# Tuning an antibody Fv against ClpS

The starting design is an antibody Fv directed at ClpS, the ATP-dependent Clp protease adapter protein, from a Deltaproteobacteria bacterium. Every structure and binding effect described here is predicted by computation, not measured.

Target sequence: MQMASGGKKDNNRRDGERKEGIGVLEREKVNTKRPKLYRVILHNDDYTTQEFVTHVLVLFFHKSPTEAAHLMLQAHMTGIATIGVYTKDIAESKVNKVMDYARENEHPLLLSMEPDE

Starting design: VH: DVQLQESGPSLVKPSQTLSLTCSVTGDSIRNNVWSWIRKFPGNRLEYMGFVLRNGDTRYNPSLKSRISITRDTSKNQYYLDLNSVTTEDTATYYCANHGGRYWGQGTLVTVSA VL: DIVLTQSPATLSVTPGNSVSLSCRASQSVSTALHWYQQKSHESPRLLIKYATTSVSGIPSRFSGSGSGTDFTLSINSVETEDFGMYFCQQLFLLPFTFGGGTKLEIK

The prefixes H: and L: mark the binder's heavy and light chains, each numbered sequentially; residues without a prefix belong to the target.

CDR-L3 lies along a target strand, where L:Phe92 and L:Leu94 form backbone hydrogen bonds with Met113. Beside them, L:Leu93 rests on Tyr38 and Met113, and L:Phe96 on Ser112. CDR-L1 hydrogen-bonds to a helix at Glu92, Asn96 and Arg103, while L:Tyr50 covers the loop residues Pro108 and Leu110. In CDR-H2, H:Leu52 meets Ile80, H:Arg53 and H:Asn54 meet Thr78, and H:Arg58 forms a salt bridge with Glu114 despite lying near the positive Arg39.

## 1. L:p.Ser30Tyr

With L:p.Ser30Tyr, predicted binding is greatly reduced. The serine in CDR-L1 only grazes Asn96, Met99 and Asp100, and the tyrosine variant has no reliable placement on the target. A light contact need not mean spare room: the helix is probably too close to admit an aromatic ring.

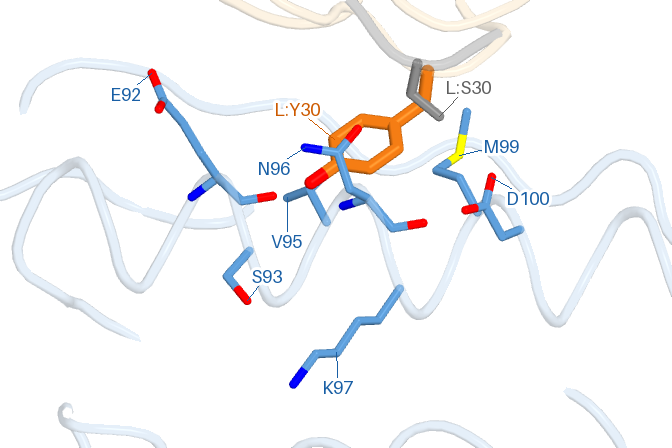
L:p.Ser30Tyr laid onto the earlier design's pose near Asn96, Met99 and Asp100, with the old side chain gray, the new one orange and target residues blue. Throughout, dashed lines are the polar contacts of just the one model drawn; the text follows the consensus of the predictions, so the two can differ.

## 2. H:p.Arg53Lys

The mutation H:p.Arg53Lys improves predicted binding. Like arginine, lysine at this CDR-H2 position hydrogen-bonds to the backbone of His76, lies against Thr78 and pairs with it backbone to backbone. It also touches Met77, though that alone need not explain the gain. Its compact, positive tip may suit the exposed backbone at this helix end. This variant becomes the best design so far.

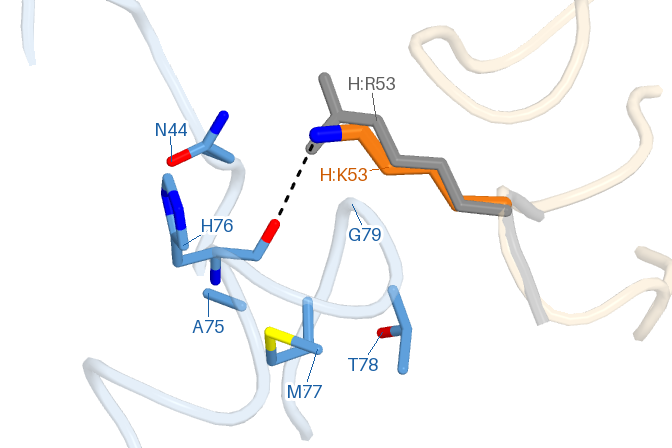
H:p.Arg53Lys beside His76, Met77 and Thr78.

## 3. L:p.Leu94Glu

Predicted binding is sharply reduced by L:p.Leu94Glu. The CDR-L3 leucine bonds to Met113 through its backbone and leans on Glu114; with glutamate, no dependable pose emerges. Placing one carboxylate beside another probably causes repulsion, which could unsettle the backbone pairing too. Leucine stays.

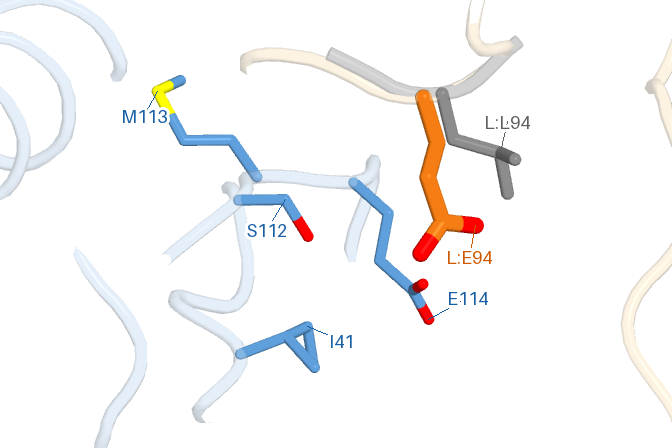
L:p.Leu94Glu laid onto the earlier design's pose near Met113 and Glu114.

## 4. H:p.Lys53Ile

H:p.Lys53Ile greatly reduces predicted binding, and the model cannot place the variant with confidence. Isoleucine offers a greasy surface that might suit Met77 and Thr78, but its side chain cannot donate lysine's hydrogen bond to the His76 backbone. Hydrophobicity alone appears insufficient here.

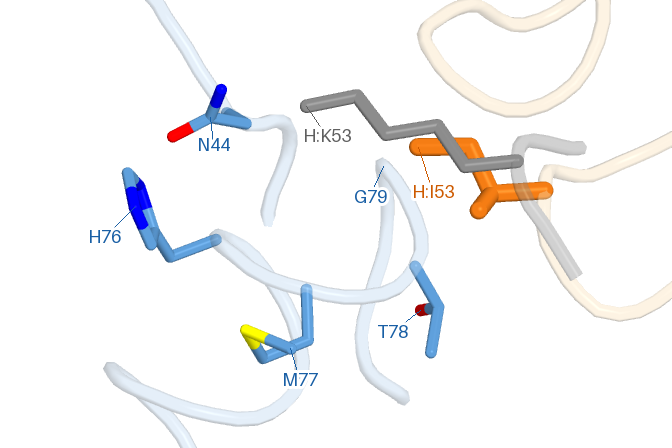
H:p.Lys53Ile near His76, Met77 and Thr78.

## 5. L:p.Gln27Asn

After L:p.Gln27Asn, predicted binding is essentially unchanged. Glutamine in CDR-L1 hydrogen-bonds to Glu92, whereas asparagine, one methylene shorter, makes no lasting contact. The bond seems to contribute little, perhaps because water can replace it at the interface edge. The best design so far keeps glutamine.

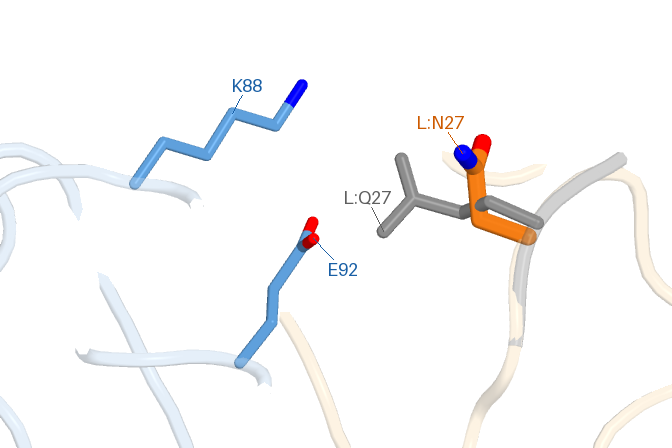
L:p.Gln27Asn near Lys88 and Glu92.

## 6. L:p.Thr53Ile

Predicted binding is improved with L:p.Thr53Ile. The CDR-L2 threonine has no persistent contact with the target, but isoleucine settles against Pro108. It keeps threonine's branched shape while replacing the hydroxyl with a longer nonpolar arm, plausibly extending the hydrophobic patch begun by L:Tyr50. The mutation is carried forward alongside H:Lys53.

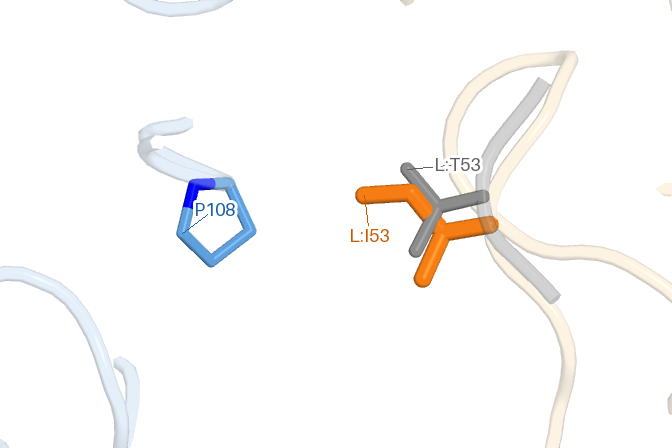
L:p.Thr53Ile beside Pro108.

## 7. L:p.Ser30Gly

The variant L:p.Ser30Gly shows reduced predicted binding. In the best design so far, serine sits against Asn96 and Met99; glycine merely brushes Asn96. Removing the side chain gives up contact and may also loosen the loop. Taken with the tyrosine result, this suggests a small space that is worth filling.

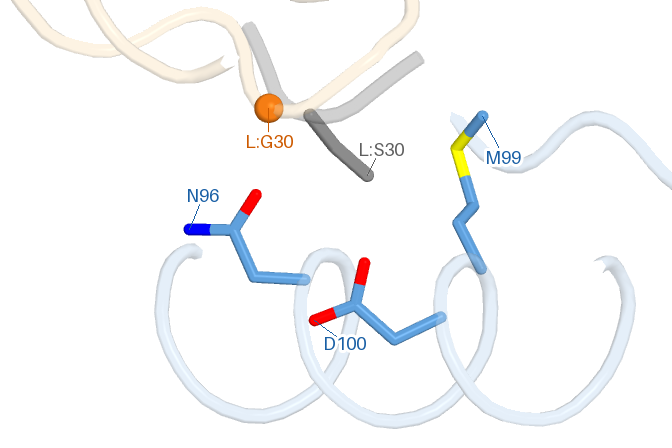
L:p.Ser30Gly near Asn96, Met99 and Asp100.

## 8. L:p.Leu93Lys

Introducing L:p.Leu93Lys reduces predicted binding. Lysine keeps this CDR-L3 position's contact with Met113 and forms a salt bridge with Glu92, while L:Ser30 gains a hydrogen bond to Asp100. However, the packing against Tyr38 disappears, and the new charge lies near Lys88. Lost nonpolar contact and repulsion apparently outweigh the polar gains, so leucine remains.

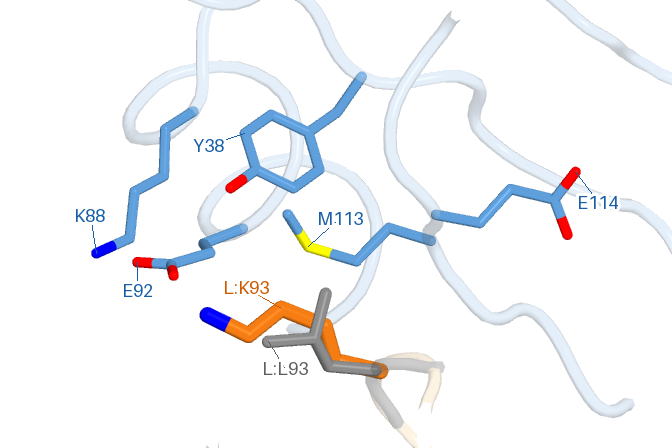
L:p.Leu93Lys among Tyr38, Lys88, Glu92 and Met113.

## 9. H:p.Lys53Thr

For H:p.Lys53Thr, predicted binding is strongly reduced, and the binder's position becomes uncertain. Threonine can donate a hydrogen bond, unlike isoleucine, but it is short and uncharged. It probably cannot span Met77 and Thr78 to reach the His76 backbone as lysine does.

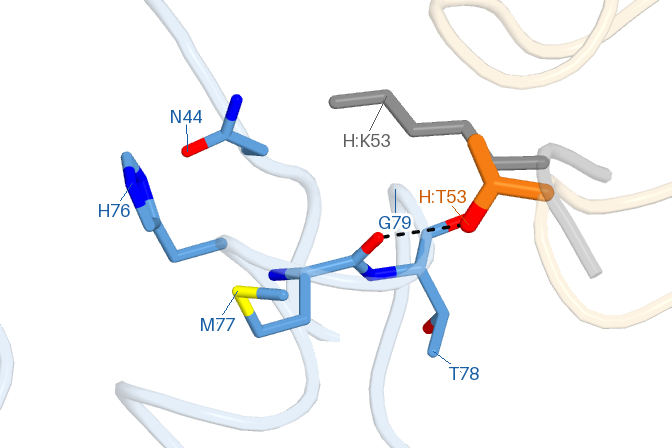
H:p.Lys53Thr near His76, Met77 and Thr78.

## 10. L:p.Tyr50Trp

A large reduction in predicted binding follows L:p.Tyr50Trp. Tyrosine in CDR-L2 lies across Pro108 and Leu110, whereas the tryptophan variant yields no trustworthy complex. Both residues are aromatic, so the wider indole may simply fit poorly against this loop, although that cannot be confirmed without a reliable pose.

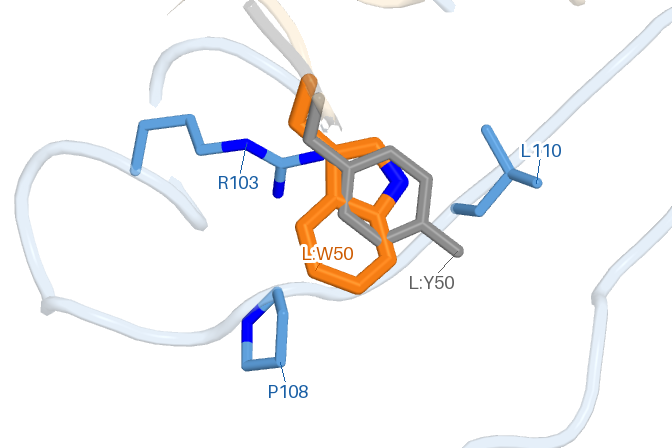
L:p.Tyr50Trp near Arg103, Pro108 and Leu110.

## 11. L:p.Phe92Leu

L:p.Phe92Leu leaves predicted binding reduced. Phenylalanine bridges the target's helix and strand, touching Glu92, Val95, Asn96 and Met113. Leucine retains Val95, Met113 and the backbone hydrogen bond, but no longer reaches Glu92 or Asn96. A new contact between L:Ala32 and Met99 does not make up the difference, suggesting that the site needs the ring's breadth.

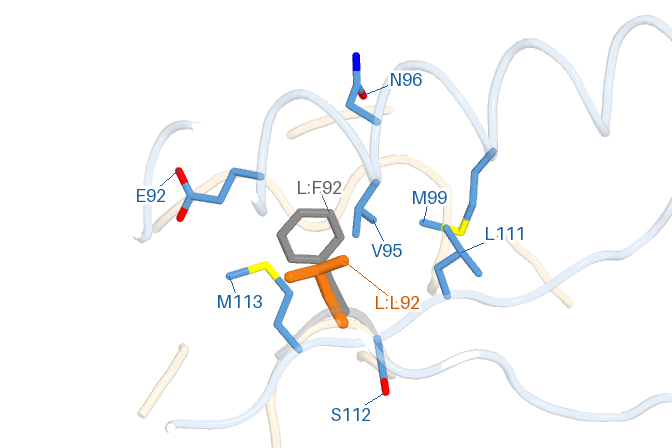
L:p.Phe92Leu among Glu92, Val95, Asn96 and Met113.

## 12. H:p.Lys53Asn

Predicted binding is again greatly reduced with H:p.Lys53Asn, and no convincing pose is found. Asparagine is a good hydrogen-bond donor and lacks the beta branch of isoleucine and threonine, so branching alone cannot explain the series. All three are shorter than lysine and neutral, pointing to reach, charge or both as the requirement near His76.

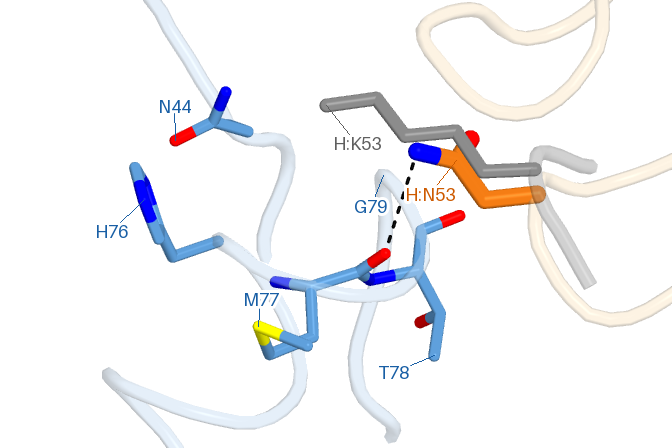
H:p.Lys53Asn near His76, Met77 and Thr78.

## 13. L:p.Phe96Trp

With L:p.Phe96Trp, predicted binding is improved. Phenylalanine in CDR-L3 touches only Ser112; tryptophan hydrogen-bonds to that serine and spreads onto His43 and Leu110. Elsewhere, H:His98 gains a hydrogen bond to His43 and L:Tyr50 meets Arg103, while L:Ser28 loses its bond to Asn96. The indole's larger face and NH donor seem well matched to this partly polar surface. This variant is now the best design so far.

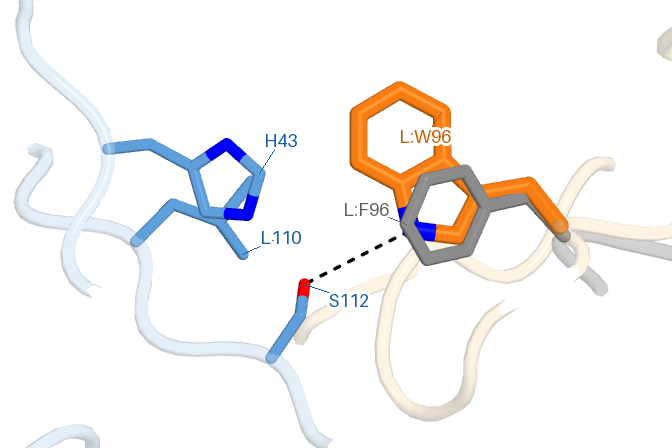
L:p.Phe96Trp beside His43, Leu110 and Ser112.

## 14. H:p.Tyr59Trp

The mutation H:p.Tyr59Trp reduces predicted binding. Neither residue at this CDR-H2 position maintains contact with the target, so the contacts do not explain the loss. An indirect effect on the loop is possible. Tyrosine is retained.

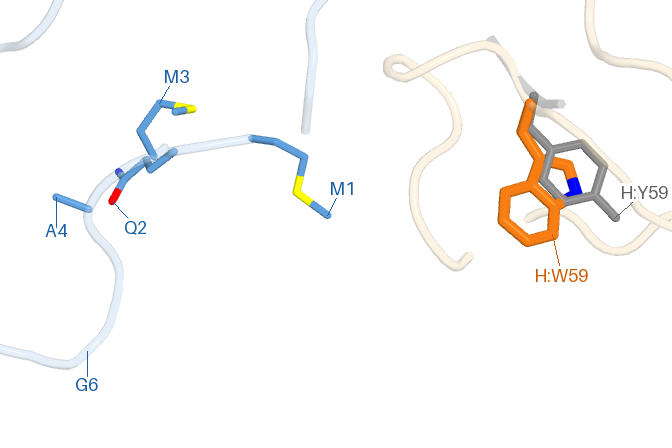
H:p.Tyr59Trp with the target's N-terminal residues Met1, Gln2, Met3, Ala4 and Gly6.

## 15. H:p.Lys53Arg

Restoring the original residue through H:p.Lys53Arg reduces predicted binding, though less severely than the shorter replacements did. Arginine makes the same contacts as lysine with His76, Met77 and Thr78. The preference for lysine thus holds in this newer background, but touching Met77 cannot account for it; the contacts leave the difference unexplained.

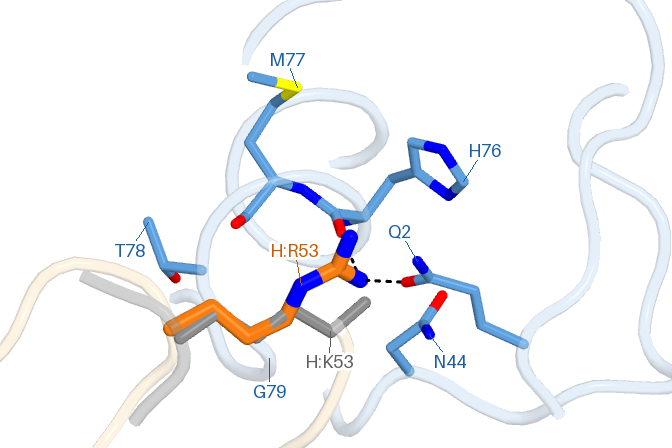
H:p.Lys53Arg beside His76, Met77 and Thr78.

## 16. L:p.Leu93Arg

Predicted binding is greatly reduced by L:p.Leu93Arg. The binder shifts on the target, and arginine keeps Met113 but loses Tyr38. Like lysine here, it brings a positive charge close to Lys88, this time without a salt bridge to Glu92. Both variants suggest that this site prefers a nonpolar side chain to a cation.

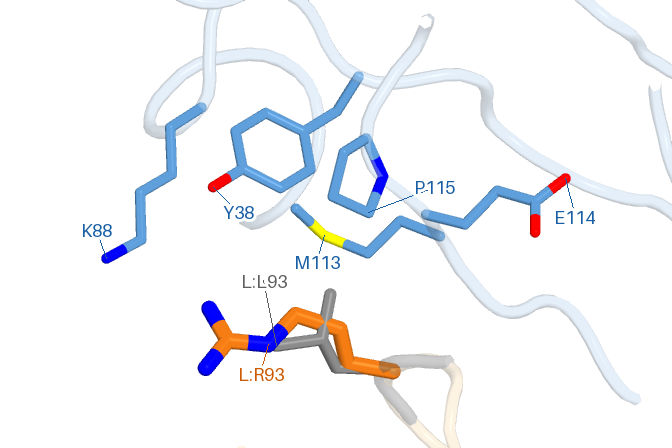
L:p.Leu93Arg near Tyr38, Lys88 and Met113.

## 17. L:p.Ser30Thr

The variant L:p.Ser30Thr has reduced predicted binding. In the best design so far, serine both touches Asn96 and hydrogen-bonds to it. Threonine keeps the touch but loses the bond, perhaps because its extra methyl turns the hydroxyl away in a confined space. Serine stays.

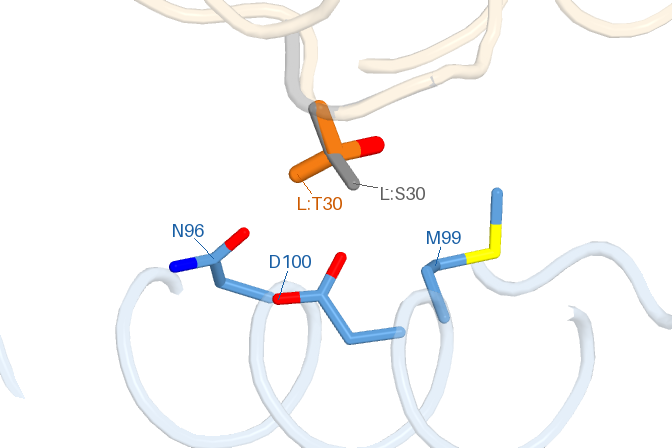
L:p.Ser30Thr near Asn96, Met99 and Asp100.

## The resulting design

The best design overall is variant 13, which combines H:p.Arg53Lys, L:p.Thr53Ile and L:p.Phe96Trp. Its predicted binding is greatly improved over the start, and its interface is modelled with confidence, although the L:Ile53 contact with Pro108 is not a steady feature of this last model.

Final design: VH: DVQLQESGPSLVKPSQTLSLTCSVTGDSIRNNVWSWIRKFPGNRLEYMGFVLKNGDTRYNPSLKSRISITRDTSKNQYYLDLNSVTTEDTATYYCANHGGRYWGQGTLVTVSA VL: DIVLTQSPATLSVTPGNSVSLSCRASQSVSTALHWYQQKSHESPRLLIKYATISVSGIPSRFSGSGSGTDFTLSINSVETEDFGMYFCQQLFLLPWTFGGGTKLEIK

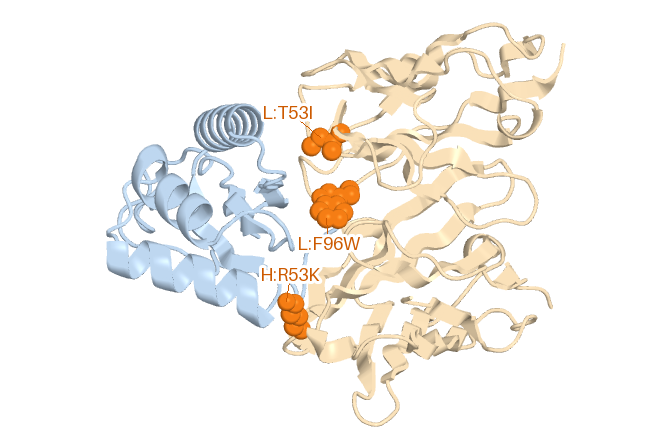
The final complex, with the target pale blue, the binder pale orange and side chains that differ from the start as orange spheres.

## What this target wants from a binder

The predictions favor a CDR-L3 that pairs with the Met113 backbone and covers the surrounding surface with large, uncharged side chains. L:Phe92 supplies a ring between helix and strand, L:Leu93 a nonpolar contact with Tyr38, and L:Leu94 a neutral neighbor for Glu114. L:Trp96 combines breadth with a hydrogen bond to Ser112, supported by L:Leu91 on Leu110 and H:His98 at His43.

Near His76, Met77 and Thr78, they favor a long, positive side chain, with H:Lys53 ahead of arginine. The Pro108 loop suits L:Tyr50 and the nonpolar L:Ile53, while the Asn96 helix suits the small hydroxyl of L:Ser30. The hydrogen bond from L:Gln27 appears dispensable.

The changes to avoid are short, neutral residues at H:53, positive charge at L:93, negative charge at L:94, a smaller side chain at L:92, and either enlarging or removing the side chain at L:30. Tryptophan is disfavored at L:50 and H:59; the predictions reward its extra size at L:96, where it finds more target surface to cover and a hydrogen-bond partner.